Binding the strand edge of a Listeria universal stress protein

An aspartate sits at the start of an exposed strand in the universal stress protein from Listeria, offering a partner both its backbone and its negative charge. That protein was our target, and the binder was a 72-residue minibinder. Every structure and binding effect I describe was computed, and none was measured.

The target sequence: MMKEYGRILTAVDGSESGEAAFFKAVQVALRNHAELLIVNVVDTLYFANVTAADGGATVNQFTETSKQLLEDYRKRAEEMGLSKVNAEVVYGSPKARIVEIAEEDFHPDLIVVGAVGQSRLARMLLGSVASYVTIHAPCDVLVERESISKK

The starting binder: PPPPALRVLLVKPPPGEEDGDPLDFPIVVLLPGRDPDEIARRMGLDVYASVPLDLDADEADFERAIREALAQ

Predicted complex (target, then binder):
């Protein structure tokens, strides 16, 4: 039996398209009996000046928020029936870190990301994360949009 | 021989999501040599359109490829 999509990486950022990407990643993982890694990237370059002023308090607060977000997503994946799911807080530039994890750490055969993030522009087809990942990823990429469960 | 190319797939939302704008369709980018029909089946997807994309494409080339696929 050929194994396709045995290792899936998805990045979440609290946006609706990131949440849609998460659900699709779980569905693909269930269909293919795959392992899922969920990451949230805390952008430490954005906080460099604040970190110097507050001794790291703001980054620690974002880290704790990220851990709660990831735990909620991990539990939801398990409730949907996925047994091989992990979640990690990572630090750096979101788009570069996602590609770096794929190339050097997790080695997924599929990356699933949202089409746009929380800062999307009107009529934008792809945000900078999705654009960068699709061009630079070492594997297939699925770009998902806002939740298909909208009412 | 022609150079290897990525394959950009535009994917329809599942049945029951009939208010989808084609600009909002999911996108799959496949490495060279992948079979789009087999991969779509593995993901549970219904392919709307498919276009090639050069390996040296930039973000503008990628957006142009998506818009060309939508024009089909």
């Amino acid at each position: 039996m050929m194994k396709e999509y045995g290792r899936i990486l998805t990045a979440v950022d609290g946006s609706e398209s990131g949440e849609a990407a998460f659900f699709k990643a779980v569905q693909v993982a269930l269909r293919n009996h795959a392992e899922l890694l969920i990451v949230n990237v805390v952008d430490t370059l954005y906080f460099a000046n604040v970190t110097a002023a507050d001794g790291g308090a703001t980054v620690n607060q974002f880290t704790e928020t990220s851990k709660q977000l990831l735990e909620d997503y991990r539990k939801r994946a398990e409730e949907m029936g996925l047994s091989k799911v992990n979640a990690e807080v990572v630090y750096g530039s979101p788009k570069a870190r996602i590609v770096e994890i794929a190339e050097e750490d997790f080695h997924p055969d599929l990356i699933v990301v949202g089409a746009v993030g929380q800062s999307r522009l009107a009529r934008m087809l792809l945000g900078s994360v999705a654009s960068y990942v699709t061009i630079h990823a070492p594997c297939d990429v699925l770009v998902e949009r806002e939740s298909i469960s909208k009412k | 021989p022609p150079p290897p190319a990525l394959r950009v797939l535009l994917v329809k939302p599942p049945p029951g999501e009939e208010d989808g704008d084609p600009l909002d369709f999911p996108i799959v980018v496949l490495l060279p040599g992948r079979d789009p029909d087999e991969i779509a089946r593995r993901m549970g997807l219904d392919v709307y359109a498919s276009v090639p994309l050069d390996l040296d494409a930039d973000e503008a080339d990628f957006e142009r490829a998506i818009r060309e696929a939508l024009a089909q």

In the starting model, binder Ile27 and Val29 paired backbone to backbone with target Val143 and Val141, next to that aspartate, Asp140. The binder's first helix lay against target Tyr5 and Leu110, and its second against Leu125, Leu126 and Thr134. Each mutant was made from the best design so far and compared with it.

The E59K mutant was predicted to bind less tightly than the start. Glu59, in the binder's second helix, had rested against target Ser131. With the charge reversed, the binder could not be placed reliably, so the contacts offered no explanation.

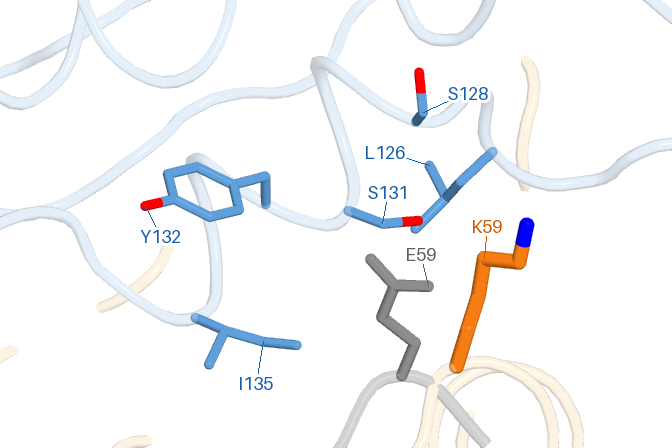
E59K laid onto the earlier design's pose near target Ser131 and Ile135, with the old side chain gray, the new one orange and target residues blue. Only one of the repeated predictions is pictured each time, with dashes for its possible hydrogen bonds; the discussion ignores those that don't recur across predictions.

With L23E, predicted affinity rose. The binder's loop leucine had touched target Leu125, whereas the glutamate hydrogen-bonded through its backbone to target Arg145. Binder Ile27, Arg41 and Met43 also gained contacts. An acidic residue may have settled the loop near the positive arginine, and the mutation was carried forward.

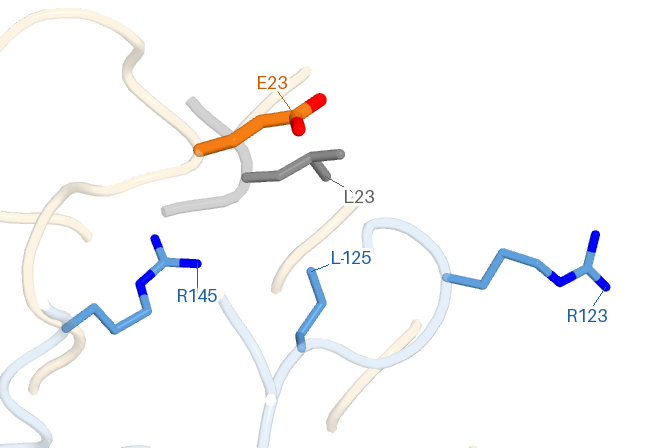
L23E with target Arg123, Leu125 and Arg145.

F25L and L31A together amounted to a large downgrade in modelled binding. Both loop positions kept their backbone hydrogen bonds, to target Arg145 and Asp140 respectively, but alanine lost the leucine's packing on target Pro138 and Cys139. Binder Met43 also left target Val28. Alanine may have been too small, although the two mutations were not separated.

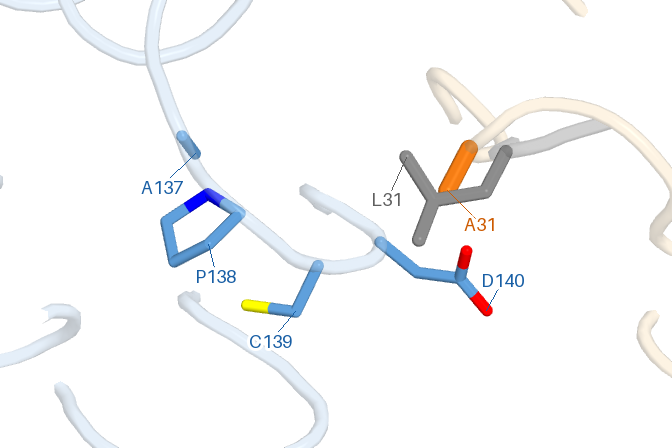
L31A with target Pro138, Cys139 and Asp140.

The calculation placed D24N about level with the best design so far. Binder Asp24, in a loop, had leaned on target Ile148, while asparagine only grazed Arg145 and Glu146. Neither that packing nor the charge seemed to matter much, and aspartate stayed.

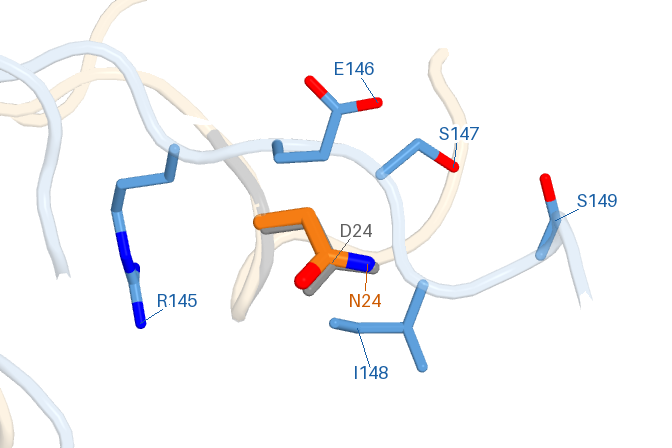
D24N with target Arg145, Glu146 and Ile148.

For F25Q, V29L and L31I, the model expected binding to fall sharply. All three kept their backbone hydrogen bonds, and Leu29, on the binder's pairing strand, still met target Thr134. Binder Ile31 touched target Cys139 but no longer Pro138, and contacts shifted along both binder helices. Altered side-chain shapes may have disturbed the fit, but no single mutation could be blamed.

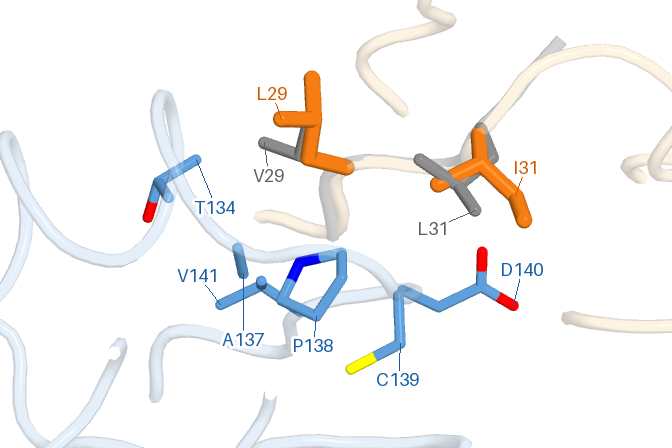
L31I and V29L with target Thr134, Pro138, Cys139 and Val141.

The R34M mutant was predicted to bind far less tightly. From a binder loop, Arg34 had lain against target Asp140 and formed a salt bridge with it. Methionine, long but uncharged, hardly reached the aspartate, which suggested that this charge pair was an anchor.

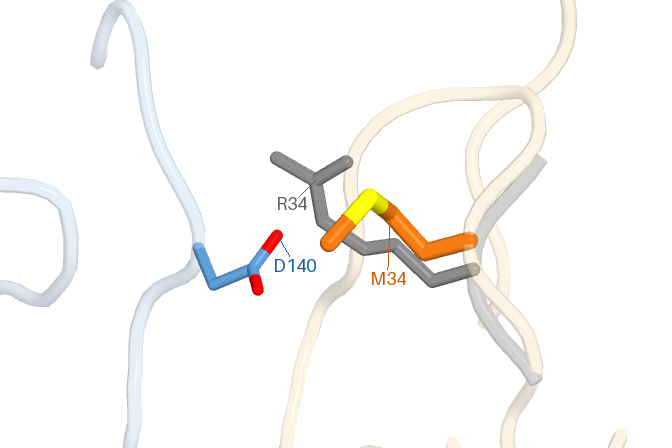
R34M with target Asp140.

With P26H and R42N, computed affinity fell. In the binder's loop, His26 gained hydrogen bonds to target Glu144 and Arg145. In its first helix, the shorter Asn42 lost arginine's hydrogen bond to the backbone of target Glu4. That loss, or giving up proline's rigidity, may have outweighed the new bonds.

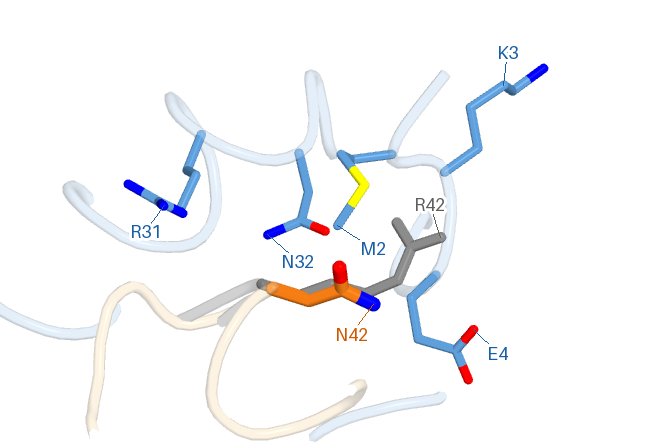
R42N with target Glu4, Arg31 and Asn32.

D19A and L31Q together counted as an upgrade to predicted binding, and both were kept. Binder loop position 19 had no lasting target contact before or after. Binder Gln31 retained the backbone bond to target Asp140 and added a hydrogen bond to the backbone of Cys139. An amide can satisfy exposed backbone as leucine's side chain cannot, making L31Q the likelier contributor, though it was not tested alone.

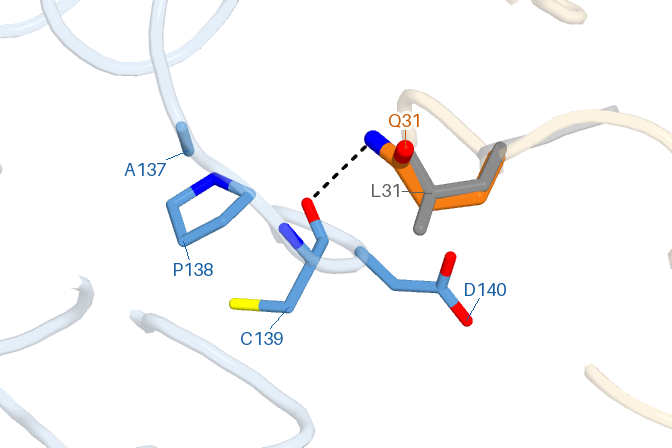
L31Q with target Pro138, Cys139 and Asp140.

The calculation put L45Y above the best design so far. The binder's loop leucine had only brushed target Lys24. Tyrosine packed against both Lys24 and Leu142 and hydrogen-bonded to Glu144, while binder Met43 gained contacts nearby. The larger ring apparently filled space that leucine left open, and it was carried forward.

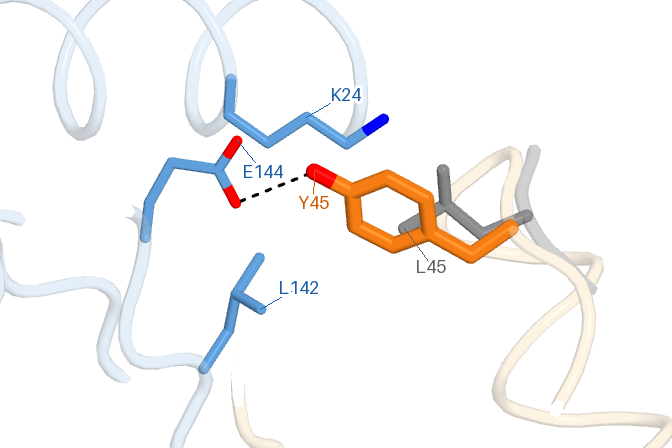
L45Y with target Lys24, Leu142 and Glu144.

For M43W, the model expected a steep fall in binding. Met43, in the binder's first helix, had nestled among target Tyr5, Leu110 and Leu142, with a backbone bond to Lys24. Tryptophan kept only Leu110 of these and picked up Val28. This hydrophobic patch seemed to suit a flexible chain better than a bulky, rigid ring.

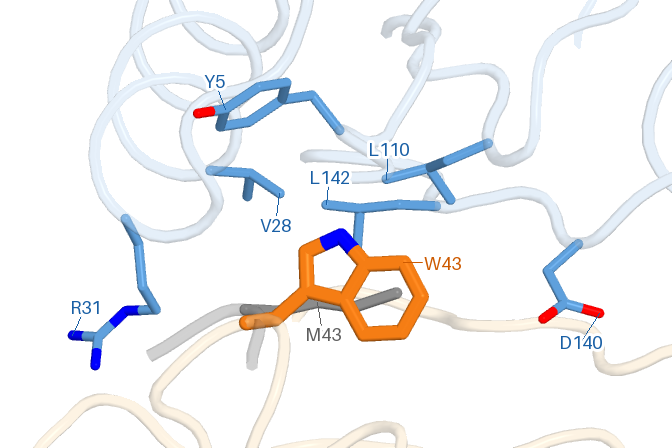
M43W with target Tyr5, Val28, Leu110 and Leu142.

The F62D mutant was predicted to bind much more weakly. Phe62, in the binder's second helix, had covered target Leu126, Ser131, Thr134 and Ile135, and aspartate reached only Ile135. Contacts gained elsewhere did not compensate, probably because a charge is costly to bury against a largely nonpolar surface.

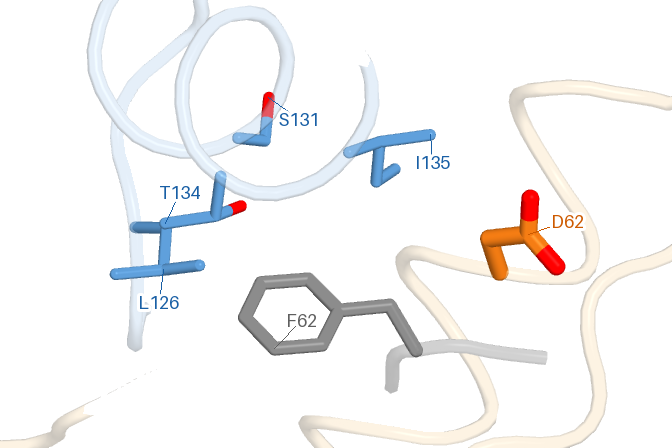
F62D with target Leu126, Ser131, Thr134 and Ile135.

With E38R, I39S and F62L, modelled affinity rose, and all three were kept. In the binder's first helix, position 38 still made no steady contact, and Ser39 touched target Tyr5 as isoleucine had. Binder Leu62 preserved hydrophobic packing on target Leu126 and Ile135 but gave up Ser131 and Thr134. These contacts did not explain the gain.

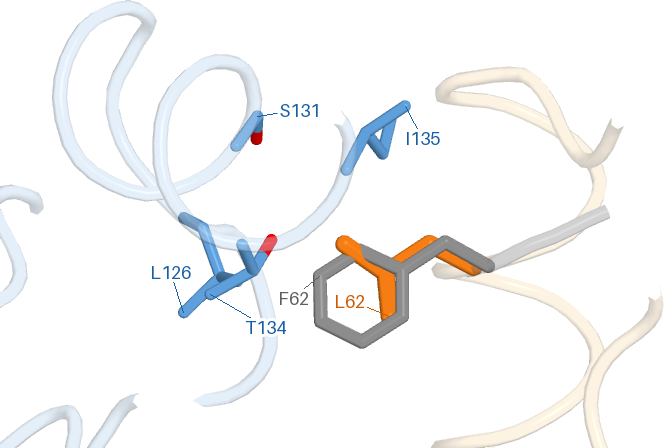
F62L with target Leu126, Ser131, Thr134 and Ile135.

R42V came out as a neutral mutation for predicted binding. In the binder's first helix, valine lost arginine's side-chain hydrogen bond to target Asn32, kept the backbone one, and added packing on target Met2 and Glu4. The exchange seemed roughly even, and arginine stayed.

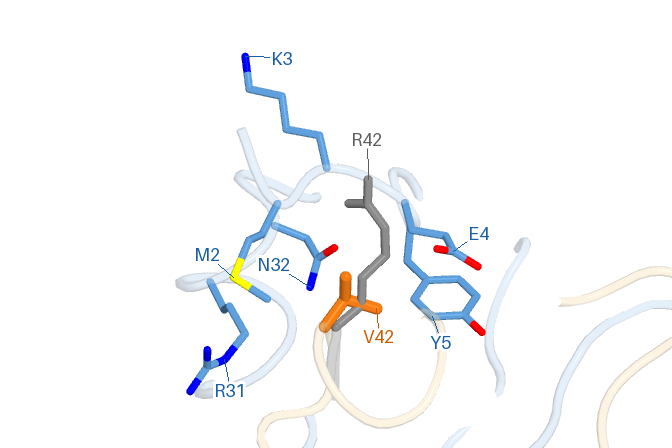
R42V with target Met2, Glu4, Tyr5 and Asn32.

The calculation ranked Y45F about even with the best design so far. Phenylalanine lost the hydrogen bond to target Glu144 but still lay against Lys24 and Leu142, suggesting that the ring mattered more than the hydroxyl. Tyrosine was retained.

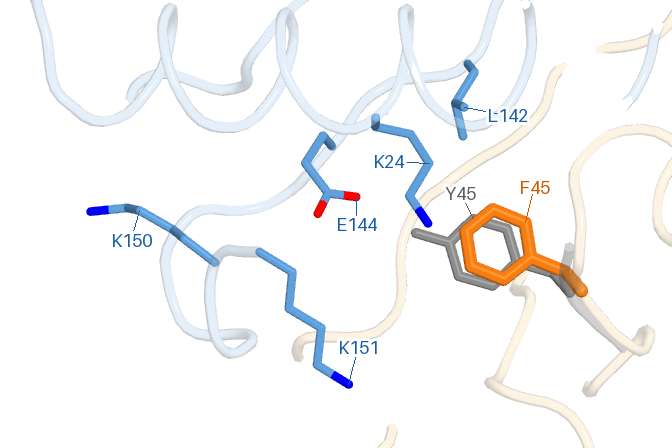
Y45F with target Lys24, Leu142 and Glu144.

For F25R, Y45L and L70K, the model expected binding to fall. Binder Arg25 lost the backbone bond to target Arg145, perhaps through charge repulsion, and binder Leu45 kept only target Lys24. Lys70, in the binder's second helix, just skimmed target Leu125. The result fitted the earlier preference for a ring at 45, though the other mutations may have contributed.

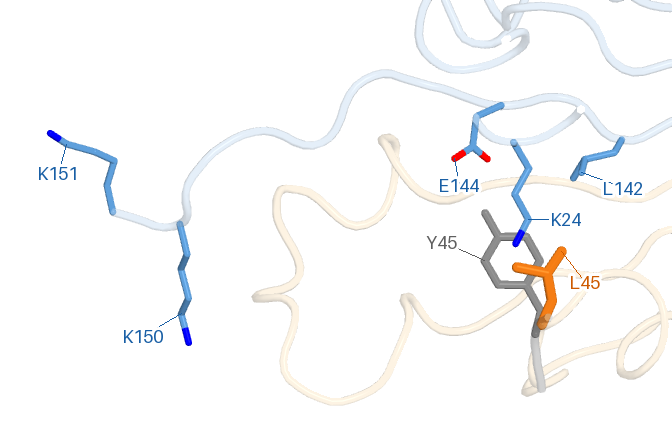
Y45L with target Lys24, Leu142 and Glu144.

The mutant with R41M, D58N and L62F was predicted to bind about as well as the best design so far, and was not kept. Met41, in the binder's first helix, made a backbone bond to target Arg31, while loop position 58 stayed at the fringe of target Ile135. Binder Phe62 regained target Thr134, with no clear net benefit, so either hydrophobic residue seemed acceptable there.

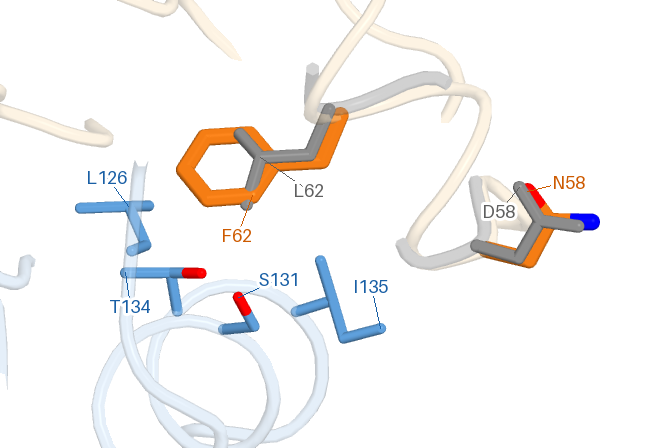
L62F and D58N with target Leu126, Thr134 and Ile135.

With E23W, P26G and R34I, all in binder loops, computed affinity dropped. Position 23 remained marginal to target Arg145, glycine lost proline's packing on target Glu144, and isoleucine lost the salt bridge to target Asp140. Given R34M, the missing bridge was a likely cause, though glycine may also have loosened its loop.

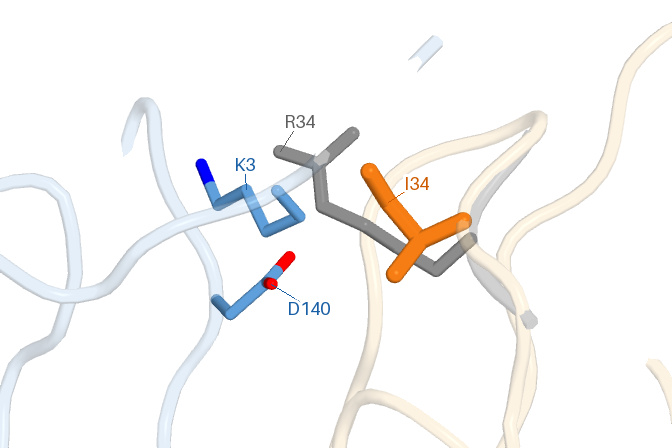
R34I with target Lys3 and Asp140.

D21L was a neutral mutation for modelled binding and was not carried forward. Neither side chain at this binder loop position held a contact with the target, which probably explained the indifference. Binder Ser39 slipped off target Tyr5 at no evident cost.

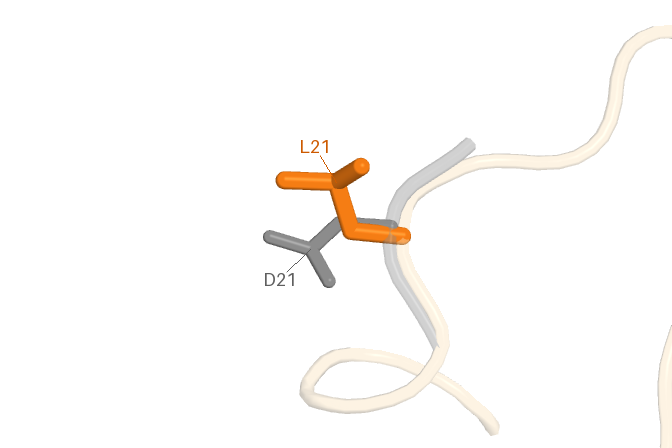
D21L, with no target residue close enough to be drawn.

The best design overall was therefore the one carrying D19A, L23E, L31Q, E38R, I39S, L45Y and F62L. It was predicted to bind far better than the start, with a confidently modelled interface.

Its sequence: PPPPALRVLLVKPPPGEEAGDPEDFPIVVLQPGRDPDRSARRMGYDVYASVPLDLDADEADLERAIREALAQ

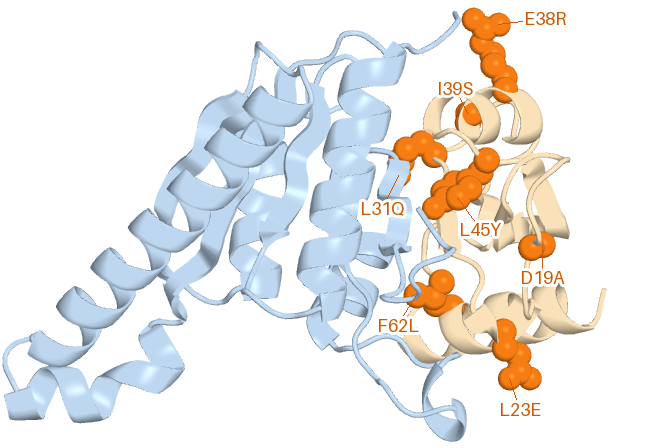
The whole final complex, with the target pale blue, the binder pale orange and the side chains that differ from the start as orange spheres.

So what did this target want? The predictions favored a binder whose Ile27 and Val29 paired with the target's strand edge, with Arg34 bridging to target Asp140. Around that core they favored glutamate at binder position 23 and, with less direct evidence, glutamine at 31 to bond with the backbone of target Cys139. On one flank they preferred a flexible methionine at binder position 43 and an aromatic ring at 45, both against target Leu142. On the other they accepted leucine or phenylalanine at binder position 62, over target Leu126 and Ile135.

The binder changes to avoid, by the same predictions, were removing the arginine at 34 or placing tryptophan at 43, aspartate at 62 or lysine at 59. Alanine and isoleucine at 31 were suspect too, though seen only alongside other mutations. Binder positions 21, 24 and 42 each tolerated the single substitution tried, and extra hydrogen bonds alone were no guarantee of better predicted binding.